# A nanobody against an Arm DNA-binding domain

A tyrosine on a β-strand presents its ring at the site examined here, on an Arm DNA-binding domain-containing protein from Pasteurellaceae. Nearby strands carry an isoleucine and several arginines and lysines, so the surface is partly greasy and partly positive.

Target sequence: MGTKIIQPLTNTQVEKAKYITGNKAELNDGGGLFLQLYPSGSKIWRFRYNHPVKQKRTKLTIGNYPDFSIAQARAKREEFKALLAQYIDP

Starting nanobody: QVKLEESGGGSVQTGGSLRLTCAASGRTFSEYDMGWFRQAPGKEREFVSGITSDGFILGYADSVKGRFTISRDNAKNTVDLQMNSLKPEDTAIYYCAAENYDGIVSGPKGVAYWGQGTQVTVSS

In silico complex, binder last:
């Protein structure tokens, strides 16, 4: 049985994540936050959301892991969600 | 839809420089993550560098770090790859790539649109 509940990432999962050819190149933390993986070894925190005015799906970039820790990325997610609740594009 | 056209390729000596430009046509260029890939003879197409729609650099292949620089100009609908200190190993066809919302420009499967490619040849 498949569920759509996304388990939050652990620090260890993020630290050890590697791009693998053929696999999905992202790890999902929930609430729109995900870590995008690159063949270079770069890991980029990004945020998926619906544009508050245009009603189209979009995404934005937070920054590199480990410059942004999982906690810092989650803080940015909550900041963006608060802006979206006010119909402000983050 | 977006259409991509690469330019700036050619032949250069080891240690030389080239600047590749990818010109995009389409009203939505600013919505795409963009990237450069390359393919040497007999090898698979590999990621070189990428840049998000909002200008964040997505990294460089280890073999080009410190020598190549990606940039984009949303006013001109272009993405560039400045290639310095070129080596014979950089010889390849270079492809401009764009992803839509559902894709990720980290590997060939995540690319929604490809350019036709431009040849770069580095001689010793």
């Amino acid at each position: 049985m498949g569920t759509k509940i996304i388990q939050p990432l652990t620090n260890t999962q993020v630290e050890k994540a590697k791009y693998i050819t053929g696999n999905k190149a992202e790890l999902n933390d929930g609430g729109g936050l995900f870590l995008q993986l690159y063949p270079s070894g770069s890991k980029i925190w990004r945020f998926r959301y619906n544009h508050p005015v245009k009603q189209k799906r979009t995404k934005l970039t937070i920054g590199n892991y480990p410059d942004f820790s999982i906690a810092q990325a989650r803080a940015k997610r909550e900041e963006f969600k608060a802006l979206l609740a006010q119909y402000i594009d983050p | 839809q977006v259409k991509l056209e690469e330019s700036g390729g050619g032949s250069v000596q080891t240690g030389g420089s080239l600047r590749l430009t990818c010109a995009a046509s389409g009203r939505t260029f600013s919505e795409y993550d963009m990237g450069w890939f390359r393919q040497a003879p007999g090898k698979e197409r590999e990621f070189v560098s990428g840049i998000t729609s909002d200008g964040f650099i997505l990294g460089y292949a280890d073999s080009v770090k410190g020598r190549f620089t990606i940039s984009r100009d949303n006013a001109k609908n272009t993405v560039d790859l400045q290639m310095n200190s070129l080596k014979p190993e950089d010889t390849a066809i270079y492809y401009c790539a764009a992803e839509n919302y559902d894709g990720i420009v980290s590997g060939p499967k995540g690319v929604a649109y490809w350019g036709q490619g431009t040849q770069v040849t580095v001689s010793s």

Structures and effects alike came from a model's prediction of the interface, not from measurement. Residues are numbered sequentially along each chain, without an antibody numbering scheme.

At the start, the nanobody's F47, L58 and S106 lay against that tyrosine, the target's Y38. Its E31, D33 and E99 formed salt bridges with the target's K56, R46 and K59, respectively. Each round mutated the running best nanobody and was compared with it.

## Round 1: S106→D

S106→D, in CDR3, was predicted to diminish binding. The serine had rested against the target's Y38, and the variant could not be placed reliably. A carboxylate may be costly to bury beside an aromatic ring, even on a basic target.

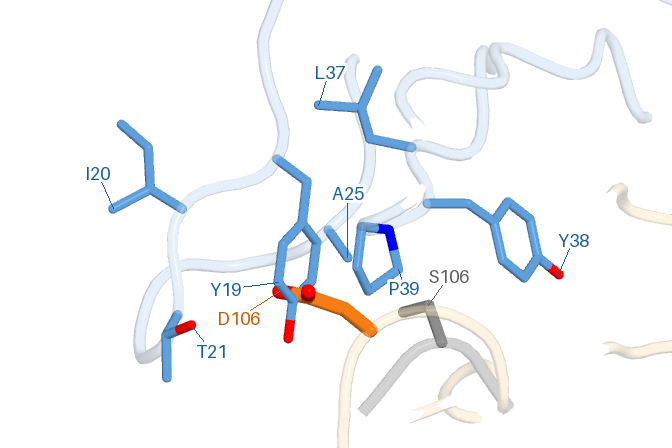
S106→D overlaid on the earlier pose near target Y19, Y38 and P39, with the old side chain gray, the new one orange and target residues blue. Dashes in these pictures mark polar contacts in a single prediction; the discussion ignores those that don't recur across predictions.

## Round 2: D33→S

D33→S, in CDR1, scored below the running best. The aspartate had paired with the target's R46, and no dependable pose emerged without it. Serine is shorter and uncharged, so losing that salt bridge is the likely cause.

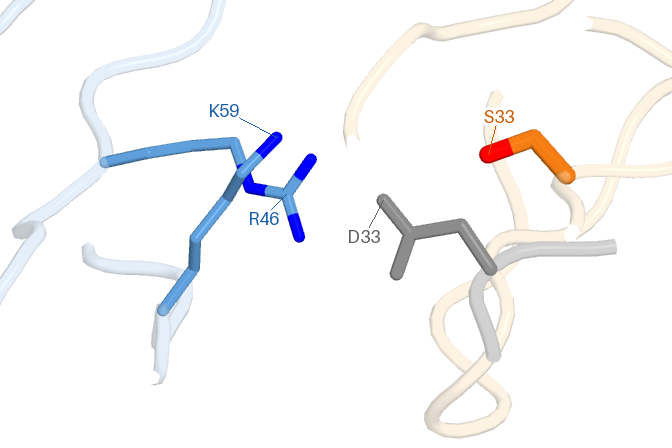
D33→S with target R46 and K59.

## Round 3: D33→E, L58→V, S106→Y

Together, D33→E, L58→V and S106→Y underperformed in silico, leaving the pose uncertain. Glutamate kept the charge facing the target's R46 but lengthened its reach. Valine shortened a CDR2 side chain that had touched target Y38 and I44, while tyrosine added bulk beside Y38. Any of these could have spoiled the fit.

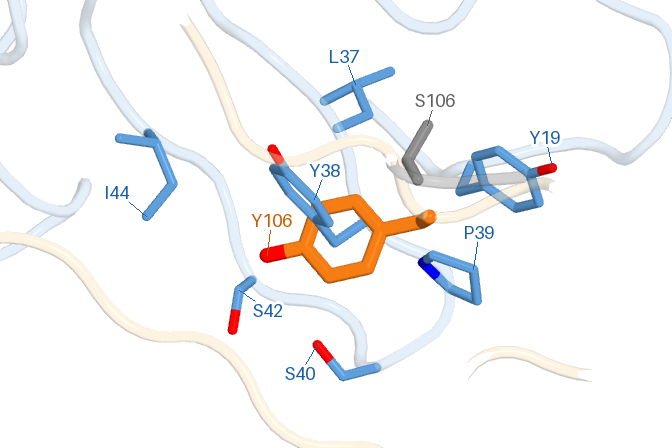
S106→Y overlaid on the earlier pose, near target Y19, Y38 and P39.

## Round 4: I104→Y, V105→L

The CDR3 pair I104→Y and V105→L was predicted to boost binding and was carried forward. Isoleucine had lain against the target's E26 and Q36, whereas tyrosine met A25 and Q36. Position 105 traded a faint contact with Q36 for one with Y38.

Elsewhere, the nanobody's L58 gained a backbone hydrogen bond to target S40, and S106 settled against target Y19 with another. The broad ring may have seated the loop better, although the two mutations were not separated.

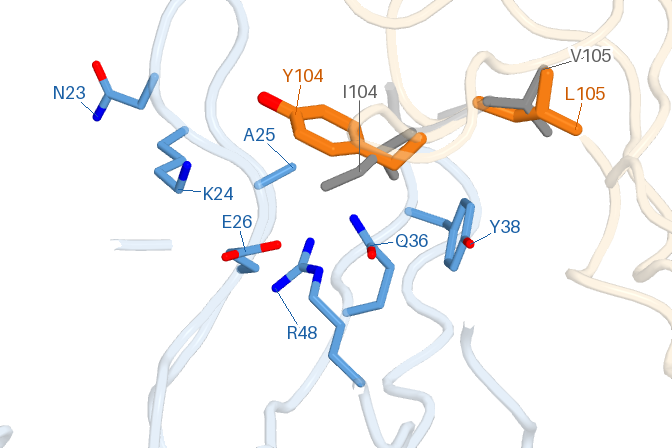
I104→Y and V105→L with target A25, E26, Q36 and Y38.

## Round 5: D33→T, G107→R

D33→T with G107→R scored far below the running best and gave no trustworthy pose. Threonine removed the charge paired with the target's R46, echoing round 2. Arginine put a long cation where a CDR3 glycine had grazed target Y19, which may have added to the cost.

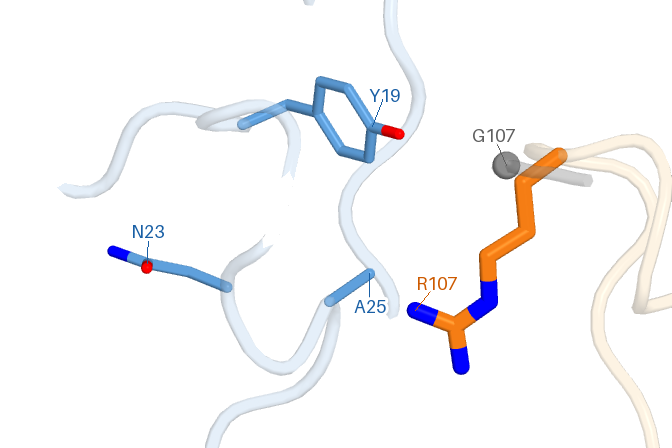
G107→R with target Y19, N23 and A25.

## Round 6: L58→D

L58→D was predicted to be harmful. The leucine had covered the target's Y38 and made a backbone hydrogen bond to S40, while the variant's placement was unresolved. Aspartate probably could not replace the nonpolar surface against the ring.

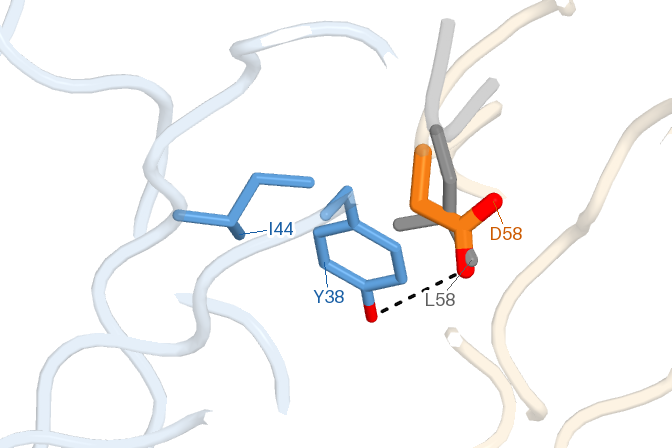
L58→D with target Y38 and I44.

## Round 7: S106→G

S106→G outperformed the running best in silico and replaced it. Serine had touched the target's Y19 and Y38, with a backbone hydrogen bond to Y19. Glycine only brushed those rings and P39, but the nanobody's L58 gained a backbone hydrogen bond to target S42. Extra room or backbone freedom at 106 may have let neighboring residues settle.

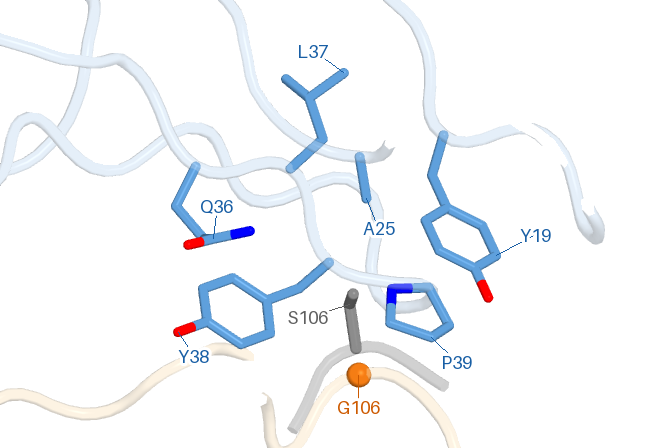
S106→G with target Y19, Y38 and P39.

## Round 8: L58→Q, Y104→R

L58→Q and Y104→R were predicted to diminish binding sharply. Glutamine kept leucine's contacts and added a hydrogen bond to the target's Y38. Arginine gave up the tyrosine's contacts with target Y19, Q36 and Y38. It gained a salt bridge to E26 and a main-chain hydrogen bond with A25, but sat near the like charges of K24 and R48.

The pose shifted, and target K59 lost its bonds to the nanobody's E99 and G103, pairing with D33 instead. Lost ring contacts and repulsion plausibly outweighed the new polar bonds.

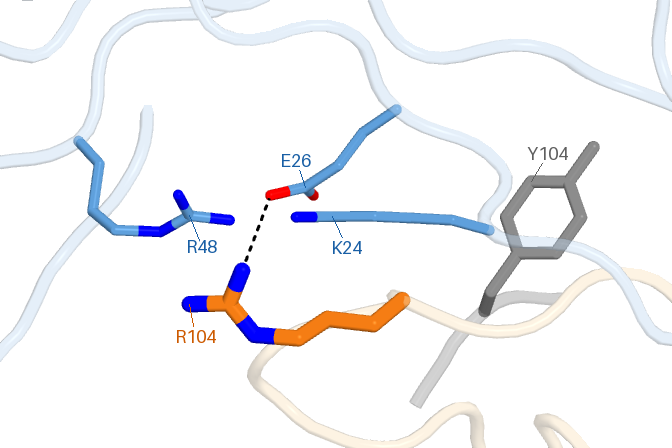
Y104→R with target K24, E26 and R48, the old binder overlaid on the new pose.

## Round 9: G59→Y, N100→D

G59→Y in CDR2 and N100→D in CDR3 underperformed badly in silico, with no reliable pose. The glycine had skimmed the target's S40 and S42, where a ring may not fit. The asparagine had lightly touched target K59, so an acid looked chemically reasonable, but its own effect remained unknown.

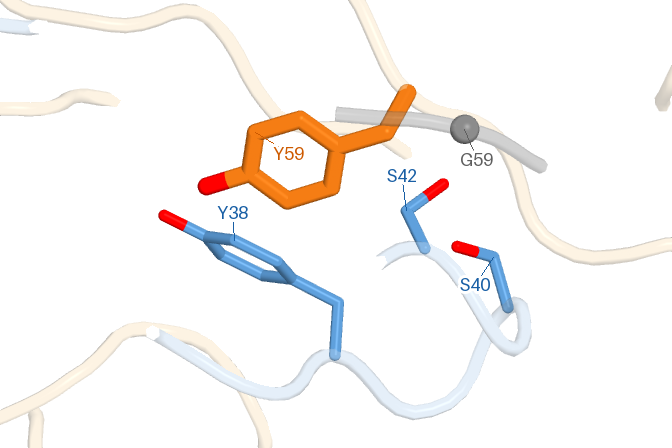
G59→Y with target Y38, S40 and S42.

## Round 10: Y104→L, L105→I

The variant with Y104→L and L105→I scored far below the running best and could not be positioned with confidence. Y104 had spanned the target's Y19, A25, Q36 and Y38, while L105 only grazed Y38. Leucine's smaller, nonplanar surface at 104 was the likelier liability, though isoleucine's branching could also have disturbed the loop.

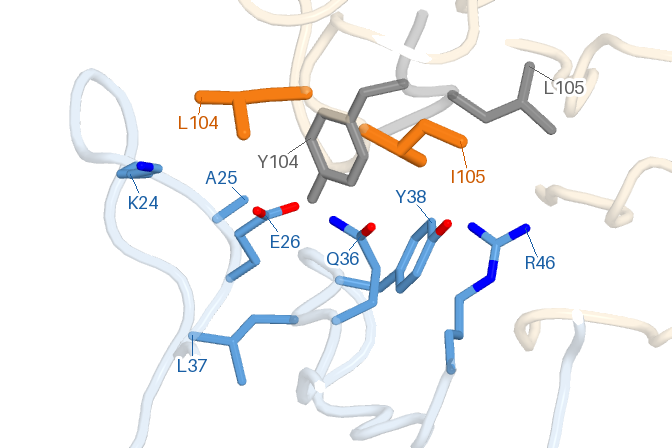
Y104→L and L105→I with target A25, Q36 and Y38.

## Round 11: E31→D, Y104→L

E31→D alongside Y104→L was predicted to be very harmful, and the pose was again unresolved. Aspartate shortened the CDR1 acid that had reached the target's K54 and K56. Two large losses sharing Y104→L pointed toward the missing ring, without isolating it.

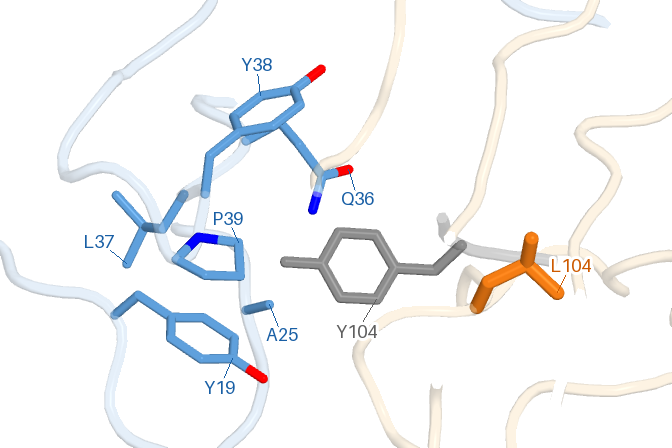
Y104→L with target Y19, A25, Q36 and Y38.

## Round 12: E31→Q, D102→E, L105→Y

E31→Q, D102→E and L105→Y together underperformed in silico. Neutral Q31 lost the salt bridges to the target's K54 and K56, and the longer E102 in CDR3 lost the one to R57. Y105 went from leucine's faint contact to lying against target Q36 and Y38, with hydrogen bonds to K59 and, through backbone, Y19.

However, the nanobody's Y104 lost hold of target A25 and Q36, and G103 lost its bond to K59. The new ring seemed to compete with its neighbors.

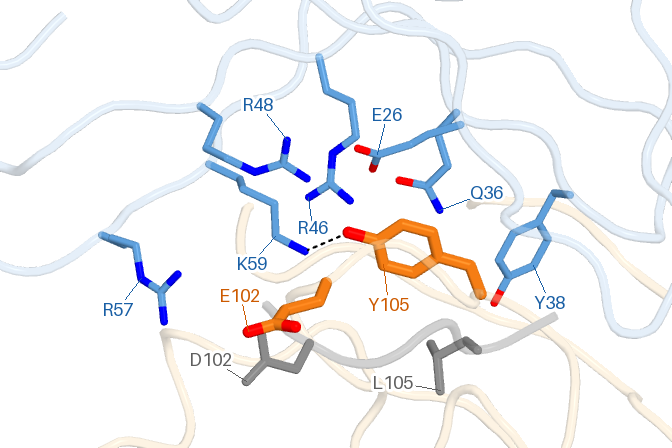
L105→Y and D102→E with target Q36, Y38, R57 and K59, the old binder overlaid on the new pose.

## Round 13: F56→L, Y101→T

F56→L in CDR2 and Y101→T in CDR3 were predicted to be helpful, and both were kept. Leucine retained phenylalanine's contacts with the target's I44, T61 and G63, dropping N64. Threonine exchanged the tyrosine's packing against target R48, R57, T58 and K59 for a backbone hydrogen bond to K59. The nanobody's D102 also lost its salt bridge to R57. These contacts did not readily explain the gain, but neither ring appeared essential.

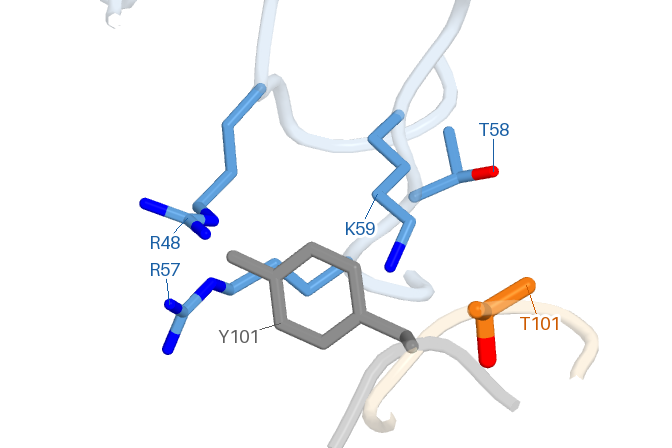
Y101→T with target R48, R57, T58 and K59.

## Round 14: G106→R

G106→R scored below the running best. Where glycine had made only light contacts, arginine lay against the target's Y19 and A25 and formed a backbone hydrogen bond to Y19. The nanobody's Y104 lost its contacts with target Y19 and Y38 and its hydrogen bond to the L37 backbone. Arginine apparently crowded out a more useful neighbor.

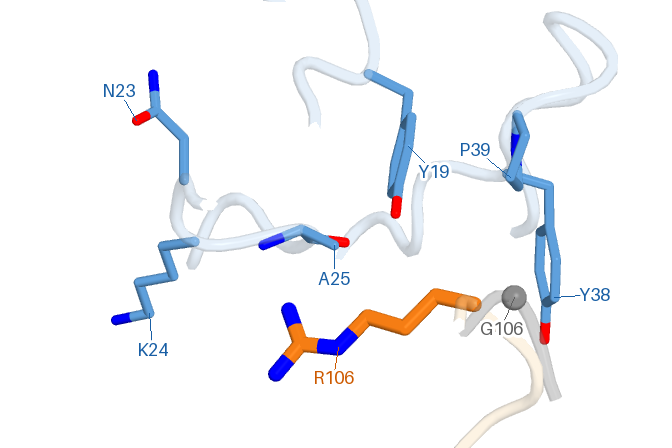
G106→R with target Y19, A25 and Y38.

## Round 15: I57→P, E99→P, G107→D

I57→P, E99→P and G107→D were predicted to boost binding and formed the new running best. None of the replaced residues had a steady target contact by this stage, and of the new ones only P57, in CDR2, brushed the target, at N64.

The nanobody's L56 gained contact with N64, and D102 formed a salt bridge with target R48. The effect was probably indirect: prolines can stiffen loops, and aspartate may complement a basic surface from a distance. No single mutation could be credited.

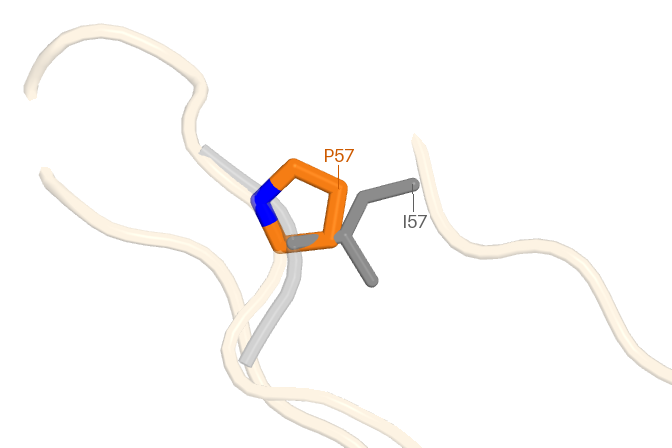
I57→P, with no target residue near enough to be drawn.

## Round 16: T52→R, Y104→N

T52→R with Y104→N underperformed severely in silico and yielded no dependable pose. The CDR2 threonine had grazed the target's R46 and T61, so arginine risked both crowding and repulsion. Asparagine was probably too small to reproduce the tyrosine's spread across target Y19, A25, Q36, L37 and Y38.

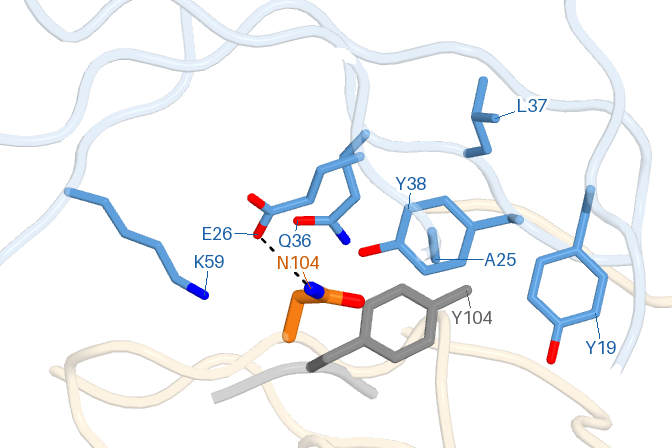
Y104→N with target Y19, A25, Q36, L37 and Y38.

## Round 17: T52→I, G59→E

T52→I and G59→E were predicted to diminish binding greatly, leaving the placement uncertain. Isoleucine replaced a hydroxyl with hydrocarbon near the target's R46 and T61. Glutamate added bulk and charge beside target S40 and S42. As in round 9, nanobody position 59 may have needed glycine's small size.

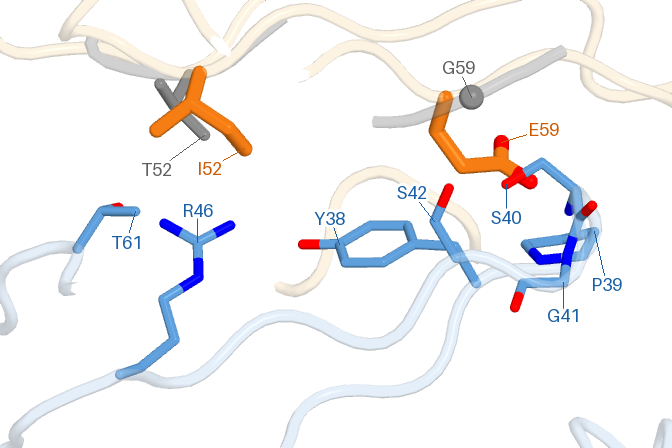
G59→E and T52→I overlaid on the earlier pose, near target S40, S42, R46 and T61.

## Round 18: L56→M, P57→N, L58→N

The CDR2 trio L56→M, P57→N and L58→N scored far below the running best, without a reliable pose. The leucines had shared the target's I44, with L56 also reaching G63 and N64, and L58 covering Y38. Methionine stayed nonpolar, so the likelier costs were a polar residue at 58 and the loss of proline's rigidity.

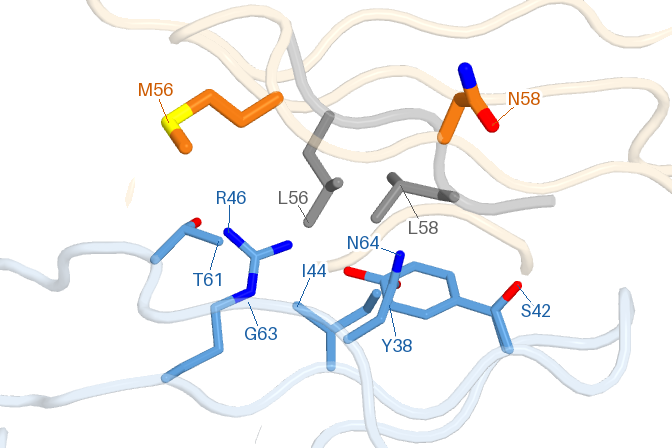
L58→N and L56→M overlaid on the earlier pose, near target Y38, I44, G63 and N64.

## Round 19: E31→F, D33→W

E31→F and D33→W were predicted to be very harmful, and no convincing pose resulted. E31 by now only skimmed the target's K54, but D33 still paired with R46. Swapping that small acid for a bulky indole was the more probable cause.

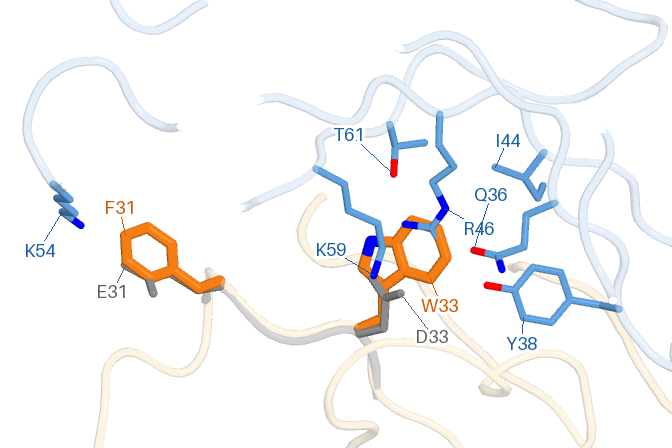
D33→W and E31→F overlaid on the earlier pose, near target R46, K54 and K59.

## What the predictions favored

The overall best came from round 15 and scored far above the start, with a moderately confident predicted interface. It carried F56→L, I57→P, E99→P, Y101→T, I104→Y, V105→L, S106→G and G107→D.

Final nanobody: QVKLEESGGGSVQTGGSLRLTCAASGRTFSEYDMGWFRQAPGKEREFVSGITSDGLPLGYADSVKGRFTISRDNAKNTVDLQMNSLKPEDTAIYYCAAPNTDGYLGDPKGVAYWGQGTQVTVSS

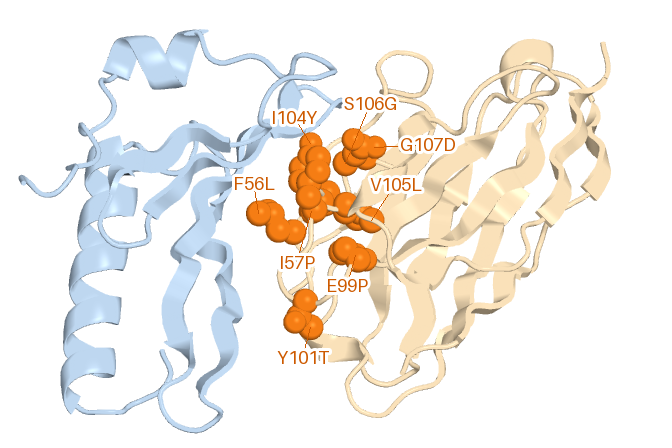
The final complex, with the target pale blue, the nanobody pale orange and side chains that differ from the start as orange spheres.

The predictions favored surrounding the target's Y38 with nonpolar and aromatic side chains: framework F47, L58 and Y104. Y104 also reached target Y19, A25, Q36 and L37, hydrogen bonding to the L37 backbone. Every replacement of that tyrosine scored far lower, though always alongside another mutation. The nanobody's L56 and L58 covered target I44.

On the basic side, the preferred design set aspartates at 33 and 102 against the target's R46 and R48. Backbone hydrogen bonds linked its T101 and G103 to target K59, and its L58 to S40 and S42, while framework K65 bonded to the S40 backbone.

The predictions favored glycine at nanobody position 106 and, less directly, at 59. They argued against removing the acid at 33, placing acids against the target's Y38, bringing arginine near the target's own cations, and adding bulk at 105 or 106 that displaced Y104.